# Recognition of a bacterial glyoxalase by a nanobody

An arginine stood in a loop at one edge of the site on this bacterial glyoxalase, a positive charge beside helices rich in glutamate and dotted with hydrophobic side chains. A nanobody directed at this surface was edited one residue at a time, and each mutant was compared with the parent, the best design up to that point. All structures and binding outcomes were computed, not measured.

Target sequence: MAITSGLNHLGLAVKDLRQTTKFFTEYLNWEESGFDSSYPRTSVTDGKVRLTLWQTDQQPDLNEFDRRTNVGLHHIAFEVESEQILNETYNLLKDRVRIEFSPELVGSGPRKHMMCYEPGGIRVEFIWQGQ

Starting nanobody: QVQLQESGGGLVQPGGSLRLSCTASESISSLLYMGWYRQISGKERELVARIFSKGGSTDYSDSVKGRFTITRDNTKNTVYLQMNSLKRGDTAVYYCNAVRFSKRRFTDIWGQGTQVTVSS

Computed backbone of the complex, before any changes:
Amino acid sequence: MAITSGLNHLGLAVKDLRQTTKFFTEYLNWEESGFDSSYPRTSVTDGKVRLTLWQTDQQPDLNEFDRRTNVGLHHIAFEVESEQILNETYNLLKDRVRIEFSPELVGSGPRKHMMCYEPGGIRVEFIWQGQ
Amino acid sequence: QVQLQESGGGLVQPGGSLRLSCTASESISSLLYMGWYRQISGKERELVARIFSKGGSTDYSDSVKGRFTITRDNTKNTVYLQMNSLKRGDTAVYYCNAVRFSKRRFTDIWGQGTQVTVSS
């Protein structure tokens, strides 16, 4: 048995705190709490996963998210409970954020997933386990 | 079950204005978004405008940008569509729409529609 009992939270440095918070709260129906204007930073949750979102310094040479050249996050994946939810999430997001790929099988299946970029450019995956 | 009641349709001359209202039977803060679709005769229903509950972001179809404005009043559970500079091509049945995510599913909720006619 592992010593740890789960992920407590994931802290993300984000390019545009307001737009990234809006992505989770408005589009994915997550709840925000704990906004602190001094950093600034906030917290968002879907009831199972908690993210803390931390505004990066606003400077001309800010390093953009890049999974191939920056050591750190490659992507984050959230589970959805059905194929219908996966498809409807895509339909909601496709006109609001950049889509990397639309819902498709993971390999030969039965899992399906999609990938997009949240407004600050971090890669976000949605995955259905196929039941 | 959430019910939607539209009002404010009617006949108007080109260049005129109308204001549509849609009142939900429950708190609109529990919905994902509300908005308006329209069905022009002989065409499929199309999005006109929507407003998200948690942050108030709005979407508009290209054909109405700059002329129509969607707003909400959470205390009255009501969404409004202000339609200015109306054109003959805006003639349609306008449907209030709400989307809920609950019980592990998306649910579309529709009003009965209100006629808007732009004619001289």
């Amino acid at each position: 048995m592992a010593i740890t009992s789960g992920l407590n939270h994931l802290g993300l440095a984000v390019k545009d705190l307001r737009q990234t918070t809006k992505f989770f709260t408005e589009y994915l129906n997550w709840e925000e709490s704990g906004f602190d204007s001094s950093y600034p930073r906030t917290s968002v949750t879907d009831g199972k996963v908690r993210l803390t979102l931390w505004q990066t310094d606003q400077q001309p040479d800010l390093n953009e998210f890049d999974r191939r050249t920056n050591v750190g996050l490659h992507h984050i994946a959230f589970e959805v409970e059905s194929e219908q939810i996966l498809n409807e999430t895509y339909n909601l997001l496709k006109d609001r954020v950049r889509i990397e790929f639309s819902p498709e099988l993971v390999g030969s299946g039965p899992r399906k997933h999609m990938m997009c970029y949240e407004p600050g450019g971090i890669r976000v995956e949605f995955i259905w386990q196929g039941q | 079950q959430v019910q939607l009641q539209e009002s404010g349709g009617g006949l108007v001359q080109p260049g005129g204005s109308l204001r549509l209202s849609c009142t939900a039977s429950e708190s609109i803060s529990s919905l994902l978004y509300m908005g308006w679709y329209r069905q022009i005769s002989g065409k499929e229903r199309e999005l006109v405008a929507r407003i998200f509950s948690k942050g108030g972001s709005t979407d508009y179809s290209d054909s109405v940008k700059g002329r129509f404005t969607i707003t909400r009043d959470n205390t009255k559970n009501t969404v409004y569509l202000q339609m200015n500079s109306l054109k003959r091509g805006d003639t349609a049945v306008y449907y209030c729409n709400a989307v809920r995510f609950s019980k592990r599913r998306f649910t579309d909720i529709w009003g009965q529609g209100t006629q808007v006619t732009v004619s001289s």

Positions are numbered sequentially along each chain, without an antibody numbering scheme.

## 1. R to Q at position 104

In CDR3, the nanobody's R104 lay against the target's loop residue E81 and formed a salt bridge with it. Its replacement by glutamine was predicted to be advantageous, and this mutant became the parent. Q104 still touched E81, without the charge pairing. An exposed salt bridge may barely repay the cost of ordering a long side chain, although the contacts alone did not explain the gain.

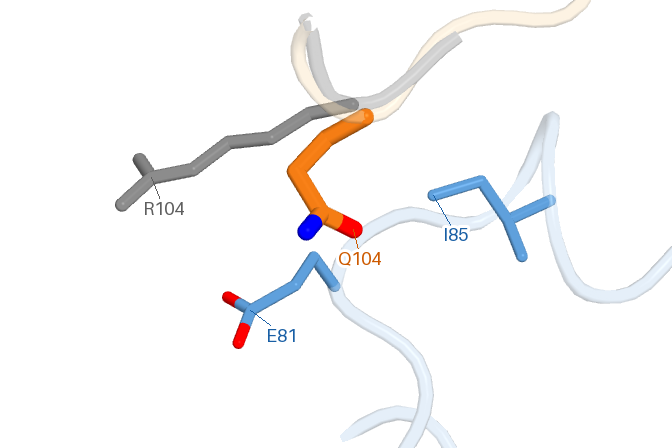
The edit R to Q at position 104 near target E81 and I85, with the old side chain gray, the new one orange and target residues blue. In every panel, a dashed line is a polar contact in that particular model; the text counts only contacts that most of the models share.

## 2. R to K at position 50

R50, in the nanobody's CDR2, placed its positive charge close to that of the target's R96. Lysine was predicted to be neutral, so the parent stayed. K50 only grazed target L92 and was no longer close to R96, but keeping a cation in this neighborhood probably limited any relief.

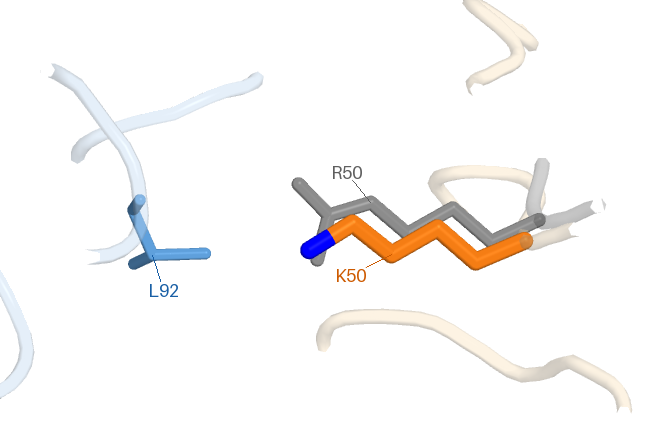
The edit R to K at position 50, with target L92.

## 3. G to A at position 55

The CDR2 residue G55 made only glancing contact with E26, on a target helix. Alanine was predicted to be tolerated, without benefit, and was not kept. The backbones of nanobody A55 and G56 both formed hydrogen bonds to E26, which apparently added little overall.

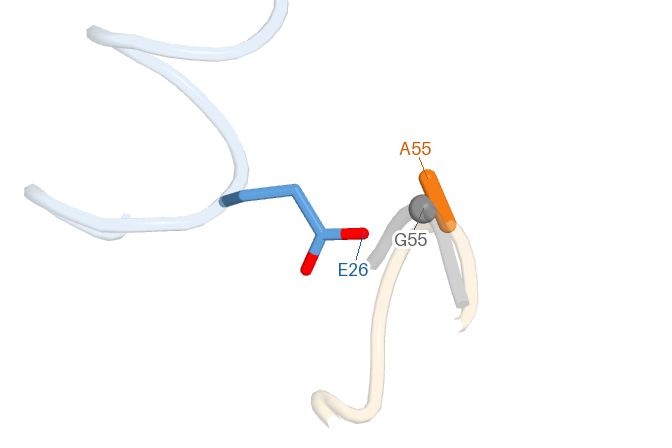
The edit G to A at position 55, with target E26.

## 4. S to D at position 57

S57 of CDR2 hydrogen-bonded to target E26 through both its backbone and its hydroxyl. Aspartate was expected to leave affinity about the same, and the parent was retained. D57 kept the backbone bond, formed salt bridges with target K22 and R96, and hydrogen-bonded to target Y27. It also put a negative charge beside E26, and that repulsion may have cancelled the new attractions.

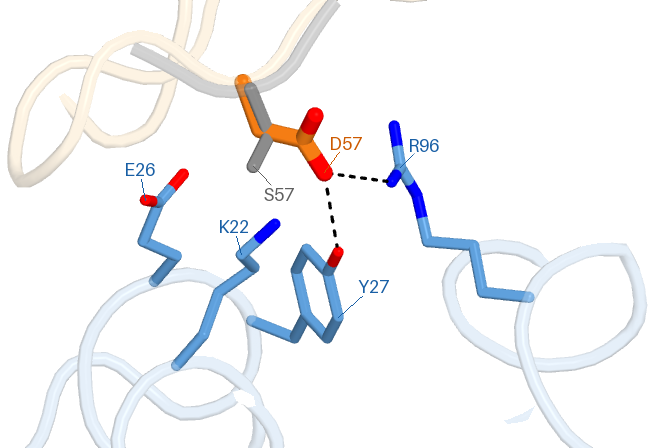
The edit S to D at position 57, with target K22, E26, Y27 and R96.

## 5. K to T at position 54

K54 of CDR2 rested on target E26 and N29, hydrogen-bonded to the N29 side chain and the backbone of N29 and W30, and formed a salt bridge with E31 on a strand. Threonine brought a large predicted loss and was rejected. No reliable binding geometry emerged for the mutant. A short, uncharged side chain presumably could neither reach nor satisfy this cluster of oxygen atoms.

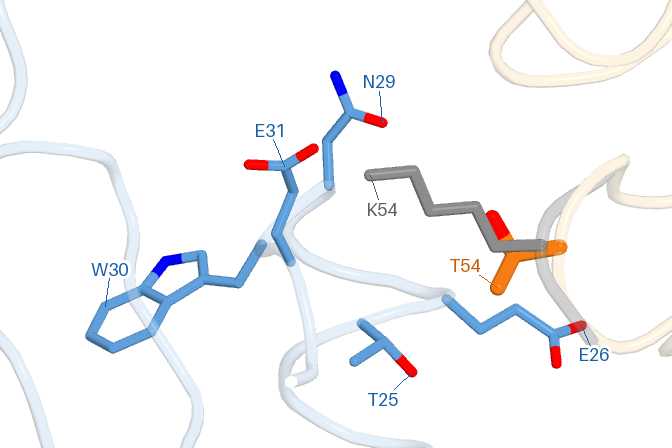
The edit K to T at position 54, with target T25, E26, N29, W30 and E31.

## 6. D to Y at position 59

The nanobody's D59, also in CDR2, formed a salt bridge with target R96. Tyrosine was predicted to be severely damaging and was discarded. The complex could not be modelled with confidence, so its contacts were unknown. The edit probably deprived R96 of its counter-charge, and the bulky ring may also have fitted poorly.

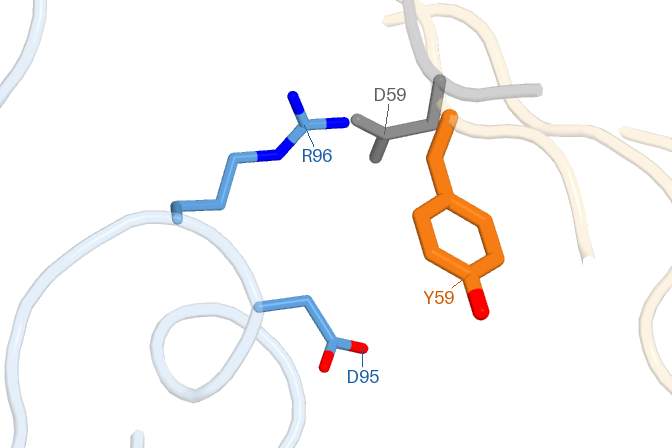
The edit D to Y at position 59, with target D95 and R96.

## 7. S to K at position 57

The parent's S57, with its hydrogen bonds to target E26, was next replaced by lysine. This edit was expected to reduce affinity sharply and was dropped. The model gave no dependable placement of the nanobody. Although lysine might have paired with E26, it would have brought a long, positive side chain near target K22 and R96, the residues that aspartate had attracted.

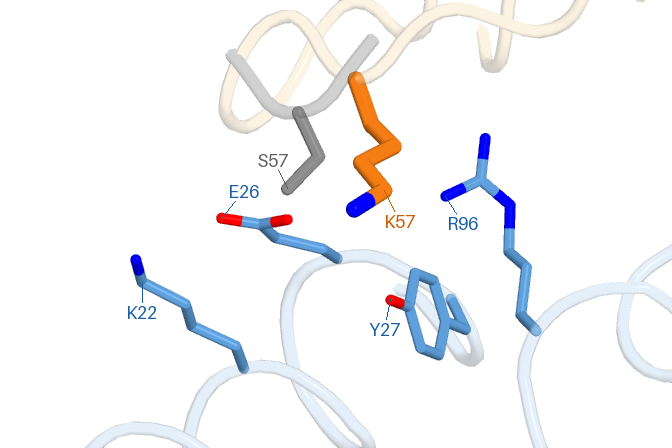
The edit S to K at position 57, with target K22, E26, Y27 and R96.

## 8. K to H at position 54

Histidine took the place of nanobody K54, the partner of target E26, N29, W30 and E31. The edit was predicted to be deleterious, and lysine stayed. H54 merely brushed target T25, E26 and N29, with no salt bridge or hydrogen bonds. Like threonine, histidine is shorter than lysine and largely uncharged at neutral pH, suggesting that reach, charge or both mattered here.

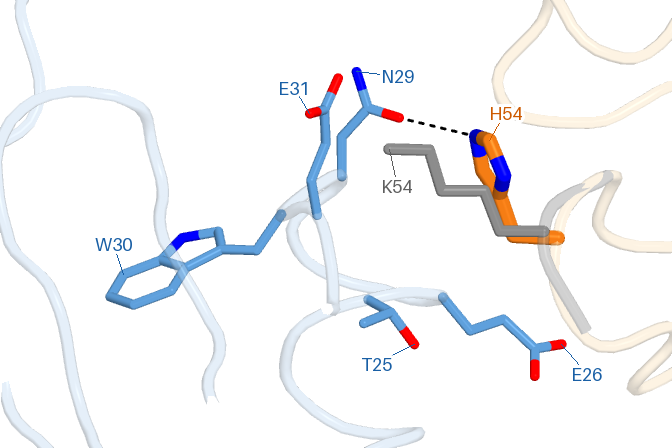
The edit K to H at position 54, with target T25, E26, N29, W30 and E31.

## 9. F to Y at position 101

F101 of CDR3 lay against I85, a hydrophobic residue on a target helix. Tyrosine gave a predicted loss and was not adopted. Y101 still contacted I85, so the contacts offered no clear explanation. The added hydroxyl may have been crowded or have lacked a polar partner.

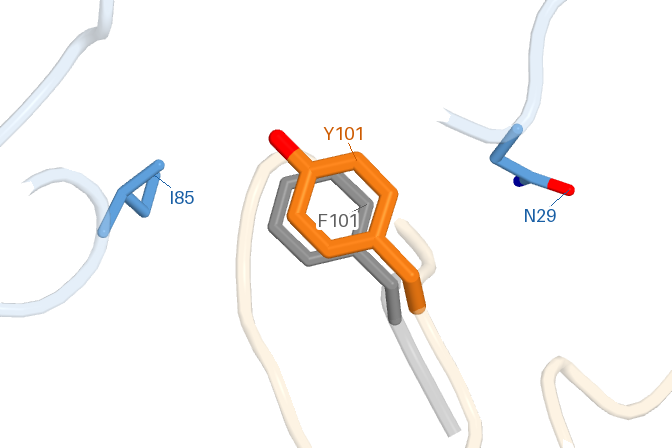
The edit F to Y at position 101, with target N29 and I85.

## 10. G to I at position 55

Nanobody G55, which scarcely met target E26, was exchanged for a branched hydrophobic residue. Isoleucine was predicted to be neutral, leaving the parent in place. I55 leaned on target K22 and E26, and the backbone bonds to E26 seen with alanine reappeared. The position seemed to have room, but hydrophobic contact with charged surface residues probably earned little.

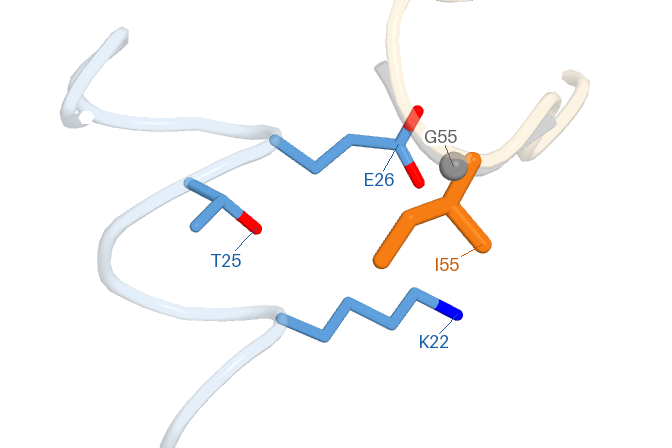
The edit G to I at position 55, with target K22, T25 and E26.

## 11. R to L at position 50

The parent still carried R50, facing the like charge of target R96. Leucine was expected to enhance affinity, and this mutant became the new parent. L50 made only faint contact with R96. Since lysine had not helped, the gain most plausibly came from removing the positive charge altogether, with little owed to new packing.

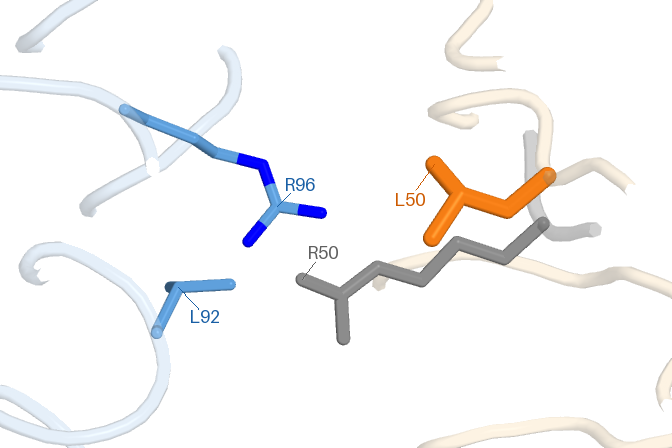
The edit R to L at position 50, with target L92 and R96.

## 12. S to G at position 57

In this parent, S57 touched target K22 as well as hydrogen-bonding to E26. Removal of its side chain was predicted to be damaging, so serine was kept. G57 retained the backbone bond to E26, and nanobody G56 gained one, but the hydroxyl's bond and the K22 contact disappeared. Those losses, perhaps with the looseness of a third consecutive glycine, were the likely cause.

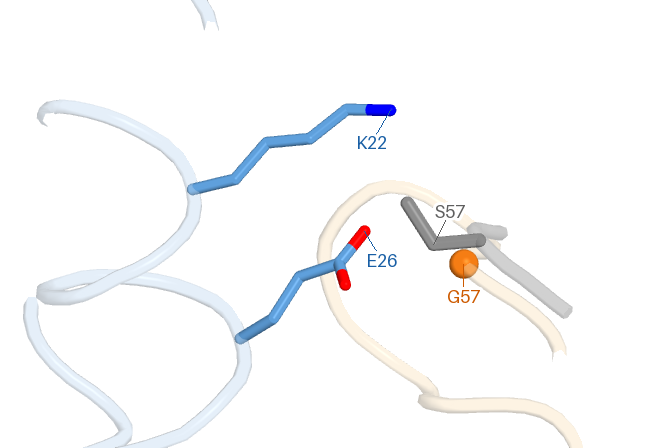
The edit S to G at position 57, with target K22 and E26.

## 13. F to S at position 106

The ring of F106, in CDR3, covered target I85 and E88. Serine was predicted to be strongly deleterious and was rejected. S106 offered only a backbone hydrogen bond to target Q84. The loop's other contacts shifted: nanobody Q104 left target E81 and bonded through its backbone to S82, while nanobody K103 and R105 met E81 and Q84, respectively. These mostly polar contacts apparently could not replace aromatic packing on the helix.

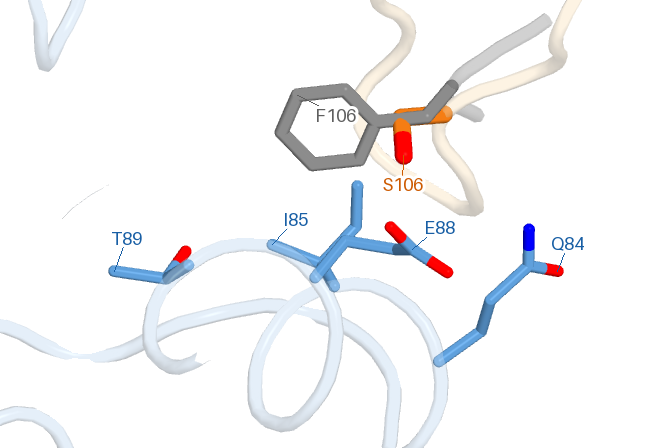
The edit F to S at position 106, with target Q84, I85, E88 and T89.

## 14. D to E at position 59

Nanobody D59, the salt-bridge partner of target R96, was lengthened by one methylene group. Glutamate was predicted to be beneficial and was carried forward. E59 preserved the bridge and also packed against R96. Elsewhere, nanobody G55 and G56 gained backbone bonds to target E26, while nanobody F52 lost contact with target L92. Unlike tyrosine, glutamate kept the charge, and its extra reach probably improved the fit.

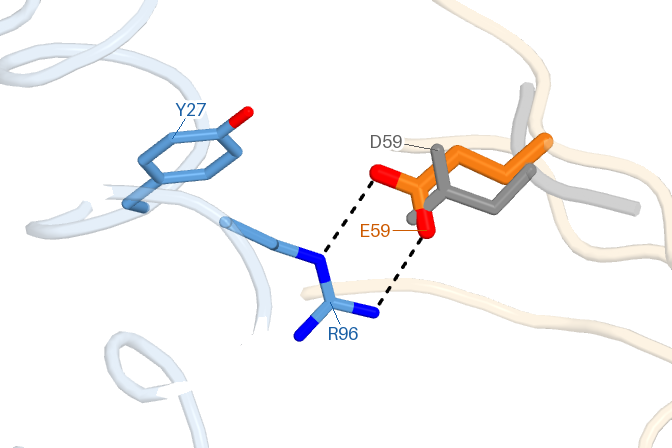
The edit D to E at position 59, with target Y27 and R96.

## 15. F to W at position 101

A larger ring replaced nanobody F101, which rested on target I85. Tryptophan was expected to reduce affinity, and the parent stood. W101 touched both I85 and target N29, but nanobody Y33 lost its contact with target L92, and nanobody F106 lost its packing on I85 and its backbone bond to Q84. Together with the tyrosine result, this suggested little room for anything larger than phenylalanine.

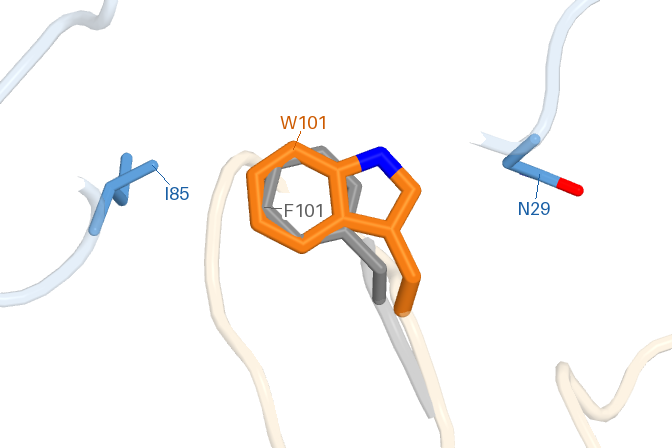
The edit F to W at position 101, with target N29 and I85.

## The final design and what the target preferred

The best design was mutant 14, combining R to Q at position 104, R to L at position 50 and D to E at position 59. It showed a large predicted gain over the starting nanobody, with a confidently modelled interface.

Final nanobody: QVQLQESGGGLVQPGGSLRLSCTASESISSLLYMGWYRQISGKERELVALIFSKGGSTEYSDSVKGRFTITRDNTKNTVYLQMNSLKRGDTAVYYCNAVRFSKQRFTDIWGQGTQVTVSS

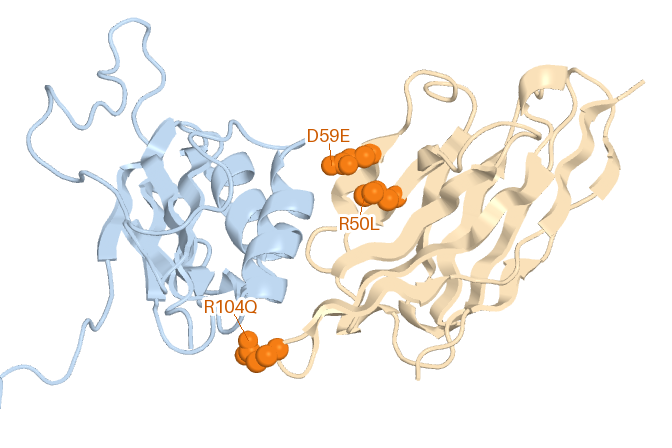
The whole final complex, with the target pale blue, the nanobody pale orange and side chains that differ from the start as orange spheres.

In CDR2, the predictions favored a long, positive lysine at position 54 for target E31 and N29, and a small, hydrogen-bonding serine at 57 for target E26, with aspartate tolerated. Target R96 was best served by glutamate at nanobody position 59 and uncharged leucine at 50. Position 55 accepted small or branched side chains without benefit.

In CDR3, the predictions favored phenylalanine at 101 and 106 against the target helix bearing I85 and E88, and neutral glutamine over arginine at 104. Nanobody L32, Y33 and F52 also contacted the target but were never varied. The features to avoid, as modelled, were positive charge near target R96, loss of the acid at nanobody position 59, a shorter side chain at 54, glycine at 57, a larger ring at 101 and loss of the ring at 106.